Designing a minibinder against a DUF600 family protein

The target is a DUF600 family protein from Enterobacterales. Its site combines a helical face, neighbouring strands and loops bearing several acidic residues.

Target sequence: MSLDDKIYAEIGQLLFNAAPDDAKKIIMDAQLSLDGNCCQFKYNYINDSNDKHWFLPEDGLTDHKLRELLVSLRQFFVENIHSEQPPHWSGCIVTVDVEKMKLNVDFKYED

Starting binder, 64 residues: QKYIFLFSFEQLVELVKKNPKKFKRIARYYKENPEELEAFIEFVEEEYGDDDLIKQIEKLIEEQ

Computed backbone of the complex, before any changes:
Amino acid sequence: MSLDDKIYAEIGQLLFNAAPDDAKKIIMDAQLSLDGNCCQFKYNYINDSNDKHWFLPEDGLTDHKLRELLVSLRQFFVENIHSEQPPHWSGCIVTVDVEKMKLNVDFKYED
Amino acid sequence: QKYIFLFSFEQLVELVKKNPKKFKRIARYYKENPEELEAFIEFVEEEYGDDDLIKQIEKLIEEQ
Repeated sequence: MSLDDKIYAEIGQLLFNAAPDDAKKIIMDAQLSLDGNCCQFKYNYINDSNDKHWFLPEDGLTDHKLRELLVSLRQFFVENIHSEQPPHWSGCIVTVDVEKMKLNVDFKYED
Repeated sequence: QKYIFLFSFEQLVELVKKNPKKFKRIARYYKENPEELEAFIEFVEEEYGDDDLIKQIEKLIEEQ
């Protein structure tokens, strides 16, 4: 497993642990500041009835851990992916599919 | 886009041991993917040799 794969898996595991027990899909919308010191998070889940609900992690440290993982991931891109514009991305949408045990990441870029 | 599998087999063993309720949330995956379950059981046999752990895993999956 590559270094970036470990970061993605840790993000997904944190979201899996933070979401309500009936979540079949978990969505994190993150916006990471240029210096990496601030990150805005919006969390949603989809339940078995296909209803979408907003949630907040009960553990107050979850946002901090996710921000640190996102900072590490963005640094990985700077060091290992050819980037002519630091930072490479400004945020992401992470989707965890609990039924398939997989996650997907869509990166956001600013103009 | 990047698709990453959430847990390694070692992490799944830790989940079974420390939080079987959370393992049950993903047990449906193994019911629907029996080849992956066989691979996981083989891993547990080879790395741990622990029949009671294997029985626990199978019980948790069947409870779903």

At the outset, the binder's N-terminal loop forms backbone hydrogen bonds through Ile4 to target Leu103 and through Leu6 to target Met101. Its second helix covers target Phe16 and Met101. All structures and outcomes here come from computation, not from an assay. Each round mutates the best binder so far, called the incumbent.

1. Gln1 to Lys, Arg25 to Asn and Tyr29 to His leave the prediction about level. In the second helix, Asn25 keeps a hydrogen bond to target Asp21 but loses target Phe16, while His29 still meets target Met101. In the loop, new backbone bonds accompany the loss of binder Lys2's salt bridges, so gains may offset losses. The starting design stays.

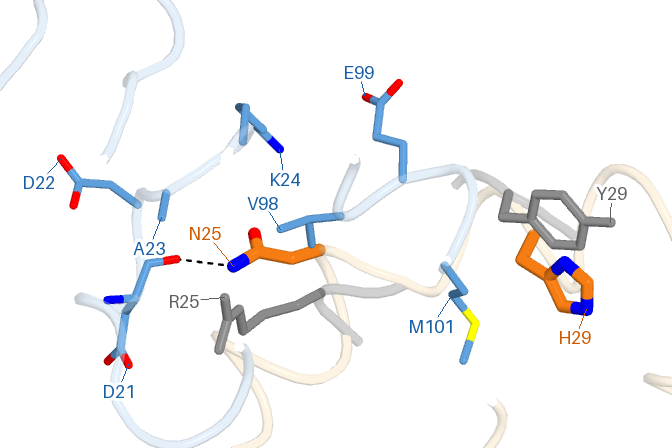
Arg25 to Asn and Tyr29 to His near target Asp21 and Met101, with old side chains gray, new ones orange and target residues blue. Dashes in these pictures mark polar contacts in a single prediction; a bond that most other predictions lack is treated as absent in the text.

2. Leu6 to Phe with Lys22 to Gln makes little predicted difference, and neither is kept. Phe6 reaches further across the site, adding target Ala9 and Phe16, while Gln22 trades a hydrogen bond to target Asn17 for one to target Asp21. Broader contact brings no net advantage here.

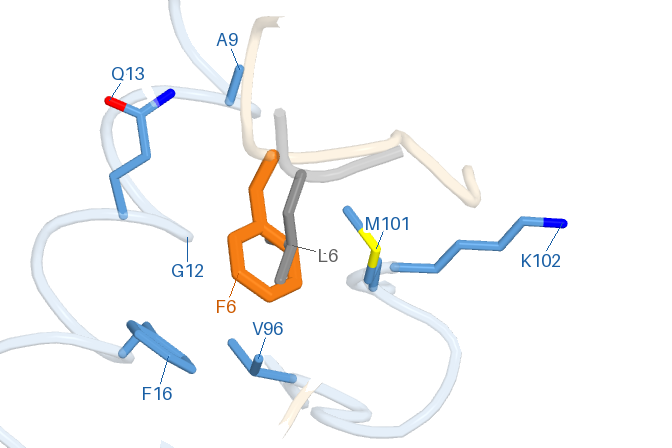
Leu6 to Phe among target Ala9, Gly12, Phe16 and Val96.

3. Phe7 to Met comes out ahead in the prediction and gives a new incumbent. Both side chains lie against target Gln13 and Phe16, but the loop slips by one residue. Binder Tyr3 now bonds to the backbone of target Leu103, and binder Phe5 takes Leu6's place between the target's helix and strands. Flexible methionine may permit this new register.

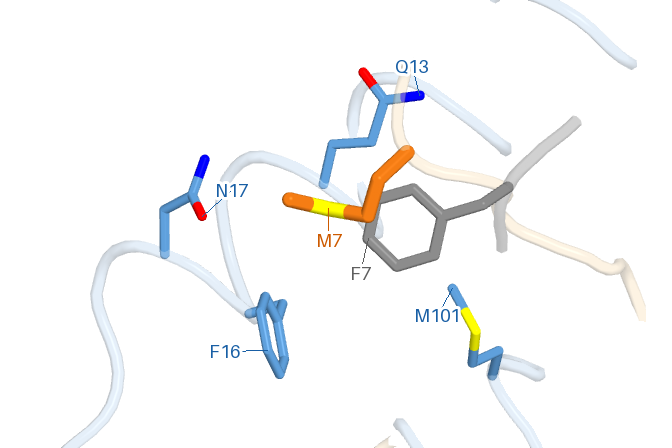
Phe7 to Met beside target Gln13 and Phe16.

4. With Phe5 to Leu and Ile26 to Tyr, the design is predicted to bind far worse and is dropped. In the incumbent, Phe5 fills a pocket lined by target Ala9, Gly12, Phe16 and Val96, and Ile26 rests on target Phe16, Val98 and Met101. The variant cannot be placed reliably, so an underfilled pocket or a crowded helix is only conjecture.

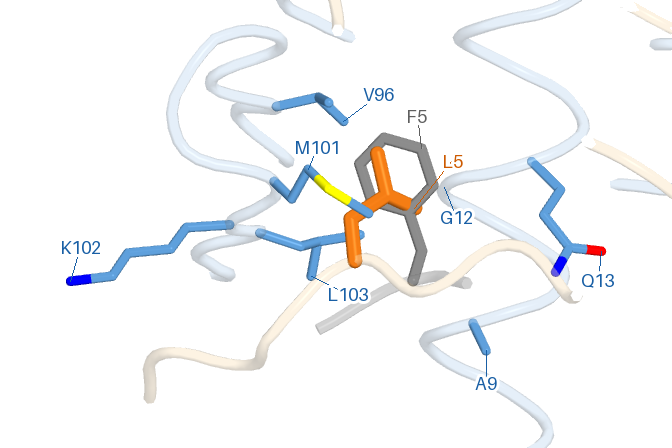
Phe5 to Leu among target Ala9, Gly12, Val96 and Met101.

5. Phe5 to Pro, Asn19 to Asp and Ile26 to Leu come out behind in the prediction and are discarded. Proline lacks both an aromatic ring and a backbone NH, and it only grazes the pocket as the binder shifts. Asp19 loses the hydrogen bond to target Asp21, and Leu26 loses target Val98. Any of these could contribute.

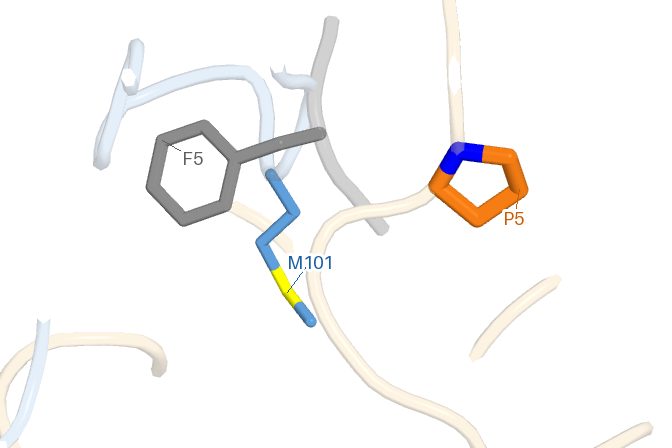
Phe5 to Pro near target Met101, with the old binder laid onto the new pose.

6. Lys22 to Met is predicted to bind worse, so lysine stays. From the second helix, lysine hydrogen-bonds to the backbone of target Phe16 and Ala19 and forms a salt bridge with target Asp21. Methionine offers packing without those polar bonds, which probably explains the setback.

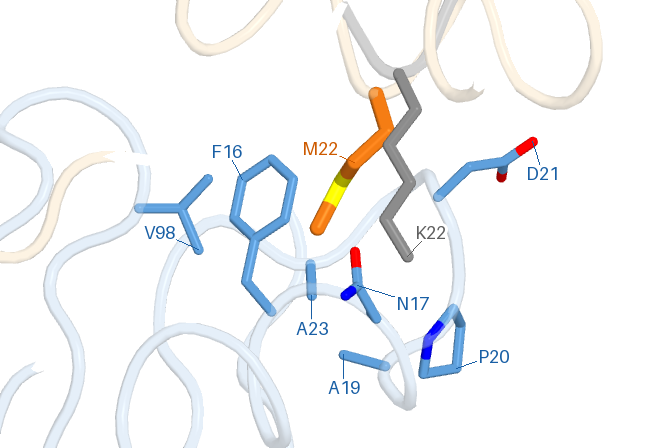
Lys22 to Met near target Phe16, Ala19 and Asp21.

7. Ile4 to Lys, Phe5 to Pro and Asn19 to Asp roughly tie with the incumbent, which remains. Phe5's packing again disappears, but the loop returns toward its original register. Binder Leu6 meets target Gly12 and Val96, while Lys4 bonds to the backbone of target Leu103 and pairs with target Asp5. This arrangement may compensate for the missing ring.

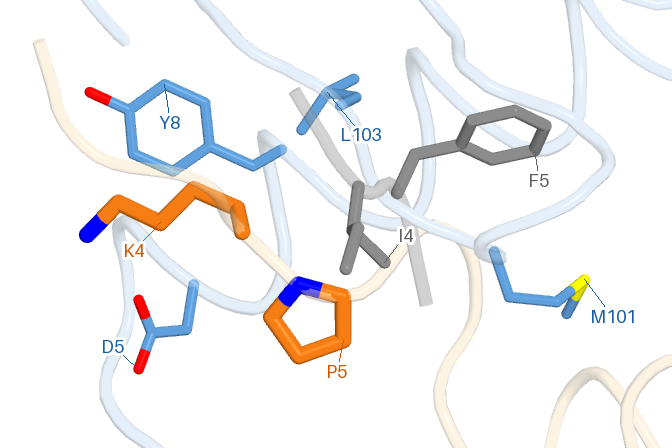
Phe5 to Pro and Ile4 to Lys near target Asp5, Tyr8 and Leu103, with the old binder laid onto the new pose.

8. Gln1 to Phe, Lys2 to Gly and Lys22 to Phe fall far behind in the prediction and are rejected. No dependable placement emerges, so contacts cannot explain the result. Losing Lys22's polar bonds is a plausible contributor, given round 6.

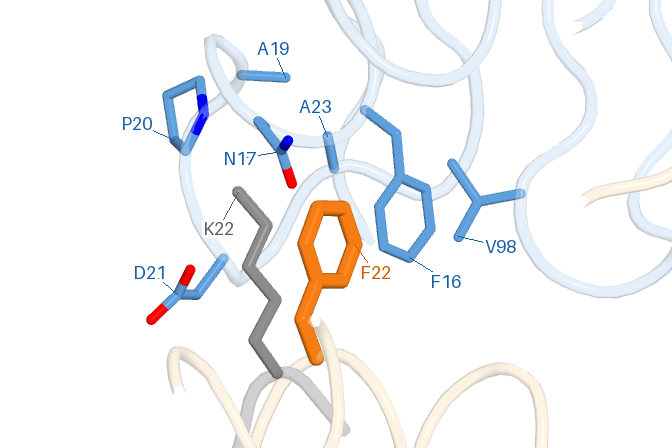
Lys22 to Phe near target Phe16, Ala19 and Asp21.

9. Tyr3 to Asp comes out behind in the prediction, and the incumbent holds. Tyrosine lies against target Tyr8 and Leu103 and shares a backbone bond with the latter, whereas aspartate meets only target Lys102. A small, charged side chain seems poorly suited to this largely nonpolar patch.

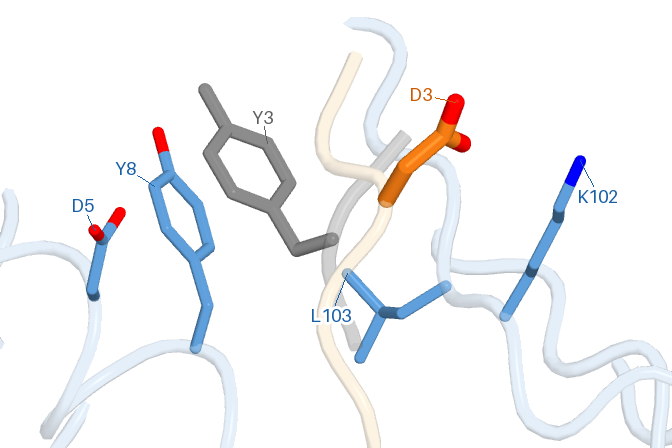
Tyr3 to Asp beside target Tyr8, Lys102 and Leu103.

10. Lys22 to Gly with Arg25 to Lys is predicted to bind far worse and is set aside. Glycine gives up lysine's polar bonds and only brushes target Phe16. Lys25 retains a positive charge but loses arginine's salt bridge to target Asp48 and its bond to the backbone of target Ala23. The helix apparently loses two anchors at once.

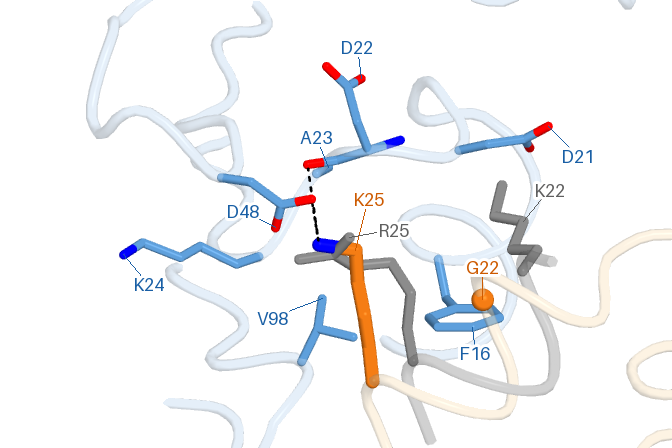
Arg25 to Lys and Lys22 to Gly near target Phe16, Asp21, Ala23 and Asp48.

11. Lys2 to Tyr and Tyr29 to Phe come out ahead in the prediction, and both are carried forward. Tyr2 leans on target Lys102, where lysine made little contact with anything. Phe29 stays against target Met101 without a hydroxyl, perhaps suiting that nonpolar neighbour. This round cannot separate the two effects.

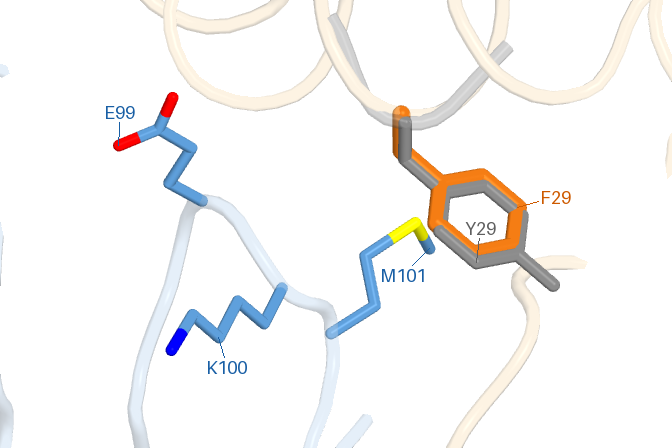
Tyr29 to Phe beside target Glu99, Lys100 and Met101.

12. Tyr3 to Asp, now made in the new incumbent, is predicted to bind far worse. Its hold on target Tyr8 and Leu103 again gives way, and binder Phe5 loses target Gln13 and Phe16. Tyr3, which is retained, appears to help seat the rest of the loop.

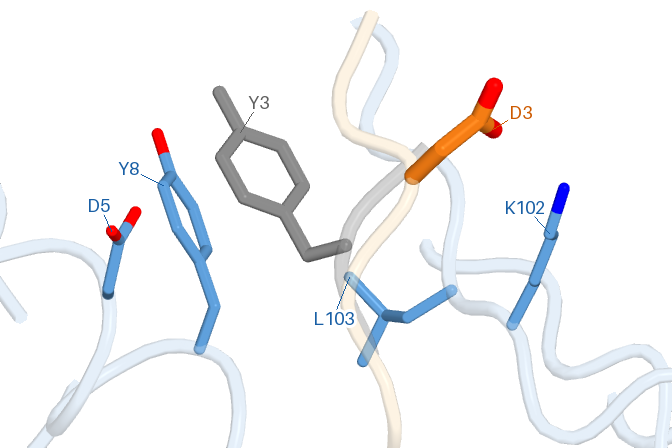
Tyr3 to Asp near target Asp5, Tyr8 and Leu103.

13. Phe5 to Glu and Arg25 to Lys put the design far behind in the prediction, and neither is kept. Glutamate scarcely engages the pocket, probably because burying a charge there is costly. Lys25 again fails to reach target Asp48, so both mutations may share responsibility.

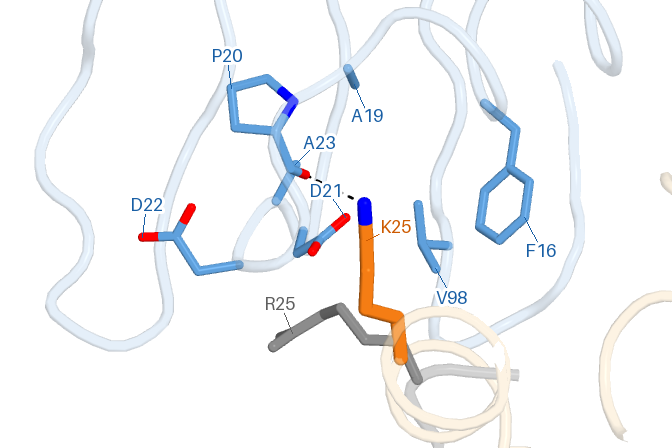
Arg25 to Lys near target Asp21, Asp22 and Ala23.

14. Ile4 to Phe with Phe29 to Trp finishes about even, leaving the incumbent in place. Position 4 still touches target Lys102. Trp29 keeps target Met101 and adds target Lys100, while binder Arg28 loses its salt bridge to target Glu99. The extra bulk seems tolerated but unrewarded.

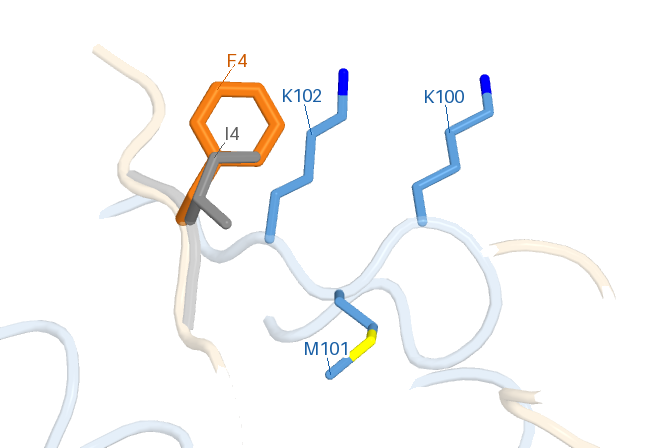
Ile4 to Phe near target Met101 and Lys102.

15. Gln1 to Asn, Tyr2 to Asn and Tyr3 to Asp come out far behind in the prediction and are dropped. Asp3 preserves the backbone bond to target Leu103, but loses the ring's packing and brings its charge close to target Asp5. Lost packing and repulsion are likely contributors.

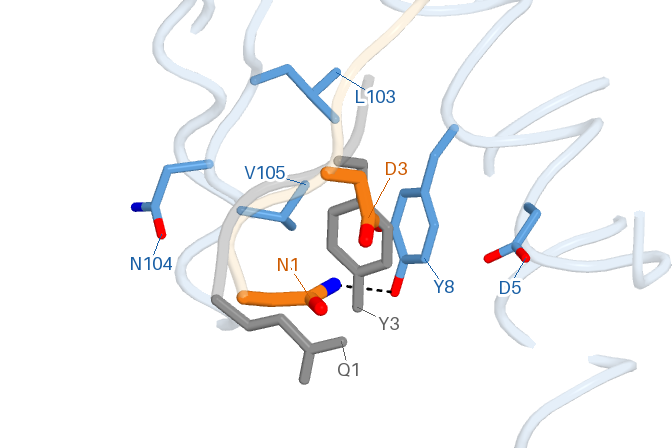
Tyr3 to Asp and Gln1 to Asn near target Asp5, Tyr8, Leu103 and Asn104.

16. Tyr2 to Asn alone leaves the prediction essentially unchanged, and the incumbent stands. Packing against target Lys102 disappears, while binder Gln1 gains a backbone bond to target Val105. Tyr2 thus looks dispensable, and its loss alone is unlikely to explain round 15.

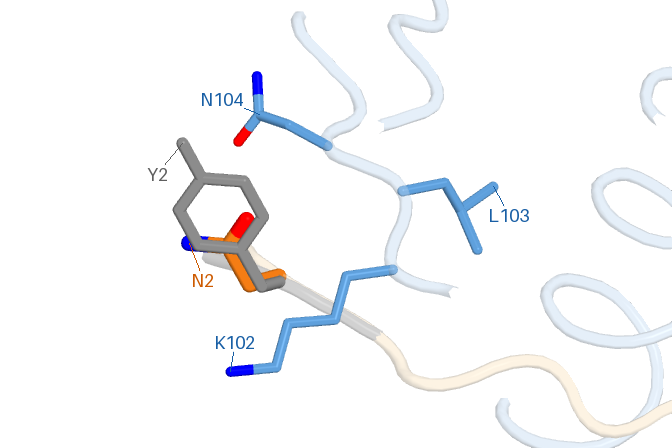
Tyr2 to Asn beside target Lys102, Leu103 and Asn104.

17. With Gln1 to Asn, Tyr2 to Gly and Arg28 to Ala, the design is predicted to bind better and becomes the incumbent. All three new residues only skim the target, giving up a hydrogen bond to its Asn104, packing on its Lys102 and a salt bridge to its Glu99. The contacts do not explain the gain.

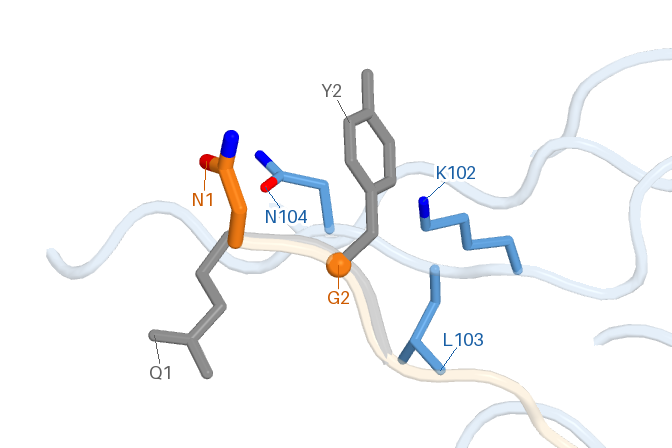
Tyr2 to Gly and Gln1 to Asn beside target Lys102, Leu103 and Asn104.

The design from round 17 is the best overall. It differs from the start by Asn1, Gly2, Met7, Ala28 and Phe29, and it is predicted to bind far better, through a confidently modelled interface.

Final binder: NGYIFLMSFEQLVELVKKNPKKFKRIAAFYKENPEELEAFIEFVEEEYGDDDLIKQIEKLIEEQ

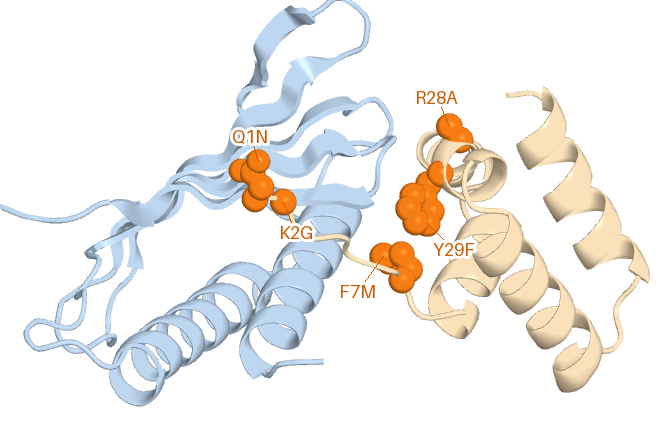
The final complex, with the target pale blue, the binder pale orange and side chains that differ from the start as orange spheres.

Against this target, the predictions favor a binder loop whose backbone pairs with target Met101 and Leu103. Within it, aromatic Tyr3 covers target Tyr8, Phe5 fills the pocket between helix and strands, and flexible Met7 lies on target Gln13 and Phe16. In the second helix, they favor nonpolar Ile26 and Phe29 against target Met101, with positively charged hydrogen-bond donors alongside: Lys22 at the backbone of target Phe16 and Ala19, and Arg25 reaching target Asp48.

Binder positions 1, 2 and 4 appear more permissive, and position 28 needs no salt bridge. The clearest things to avoid are aspartate at position 3 and a nonpolar residue at 22. Combinations that replace Phe5 also fare poorly, except where the loop re-seats with Lys4, and both that put lysine at 25 are predicted to bind far worse.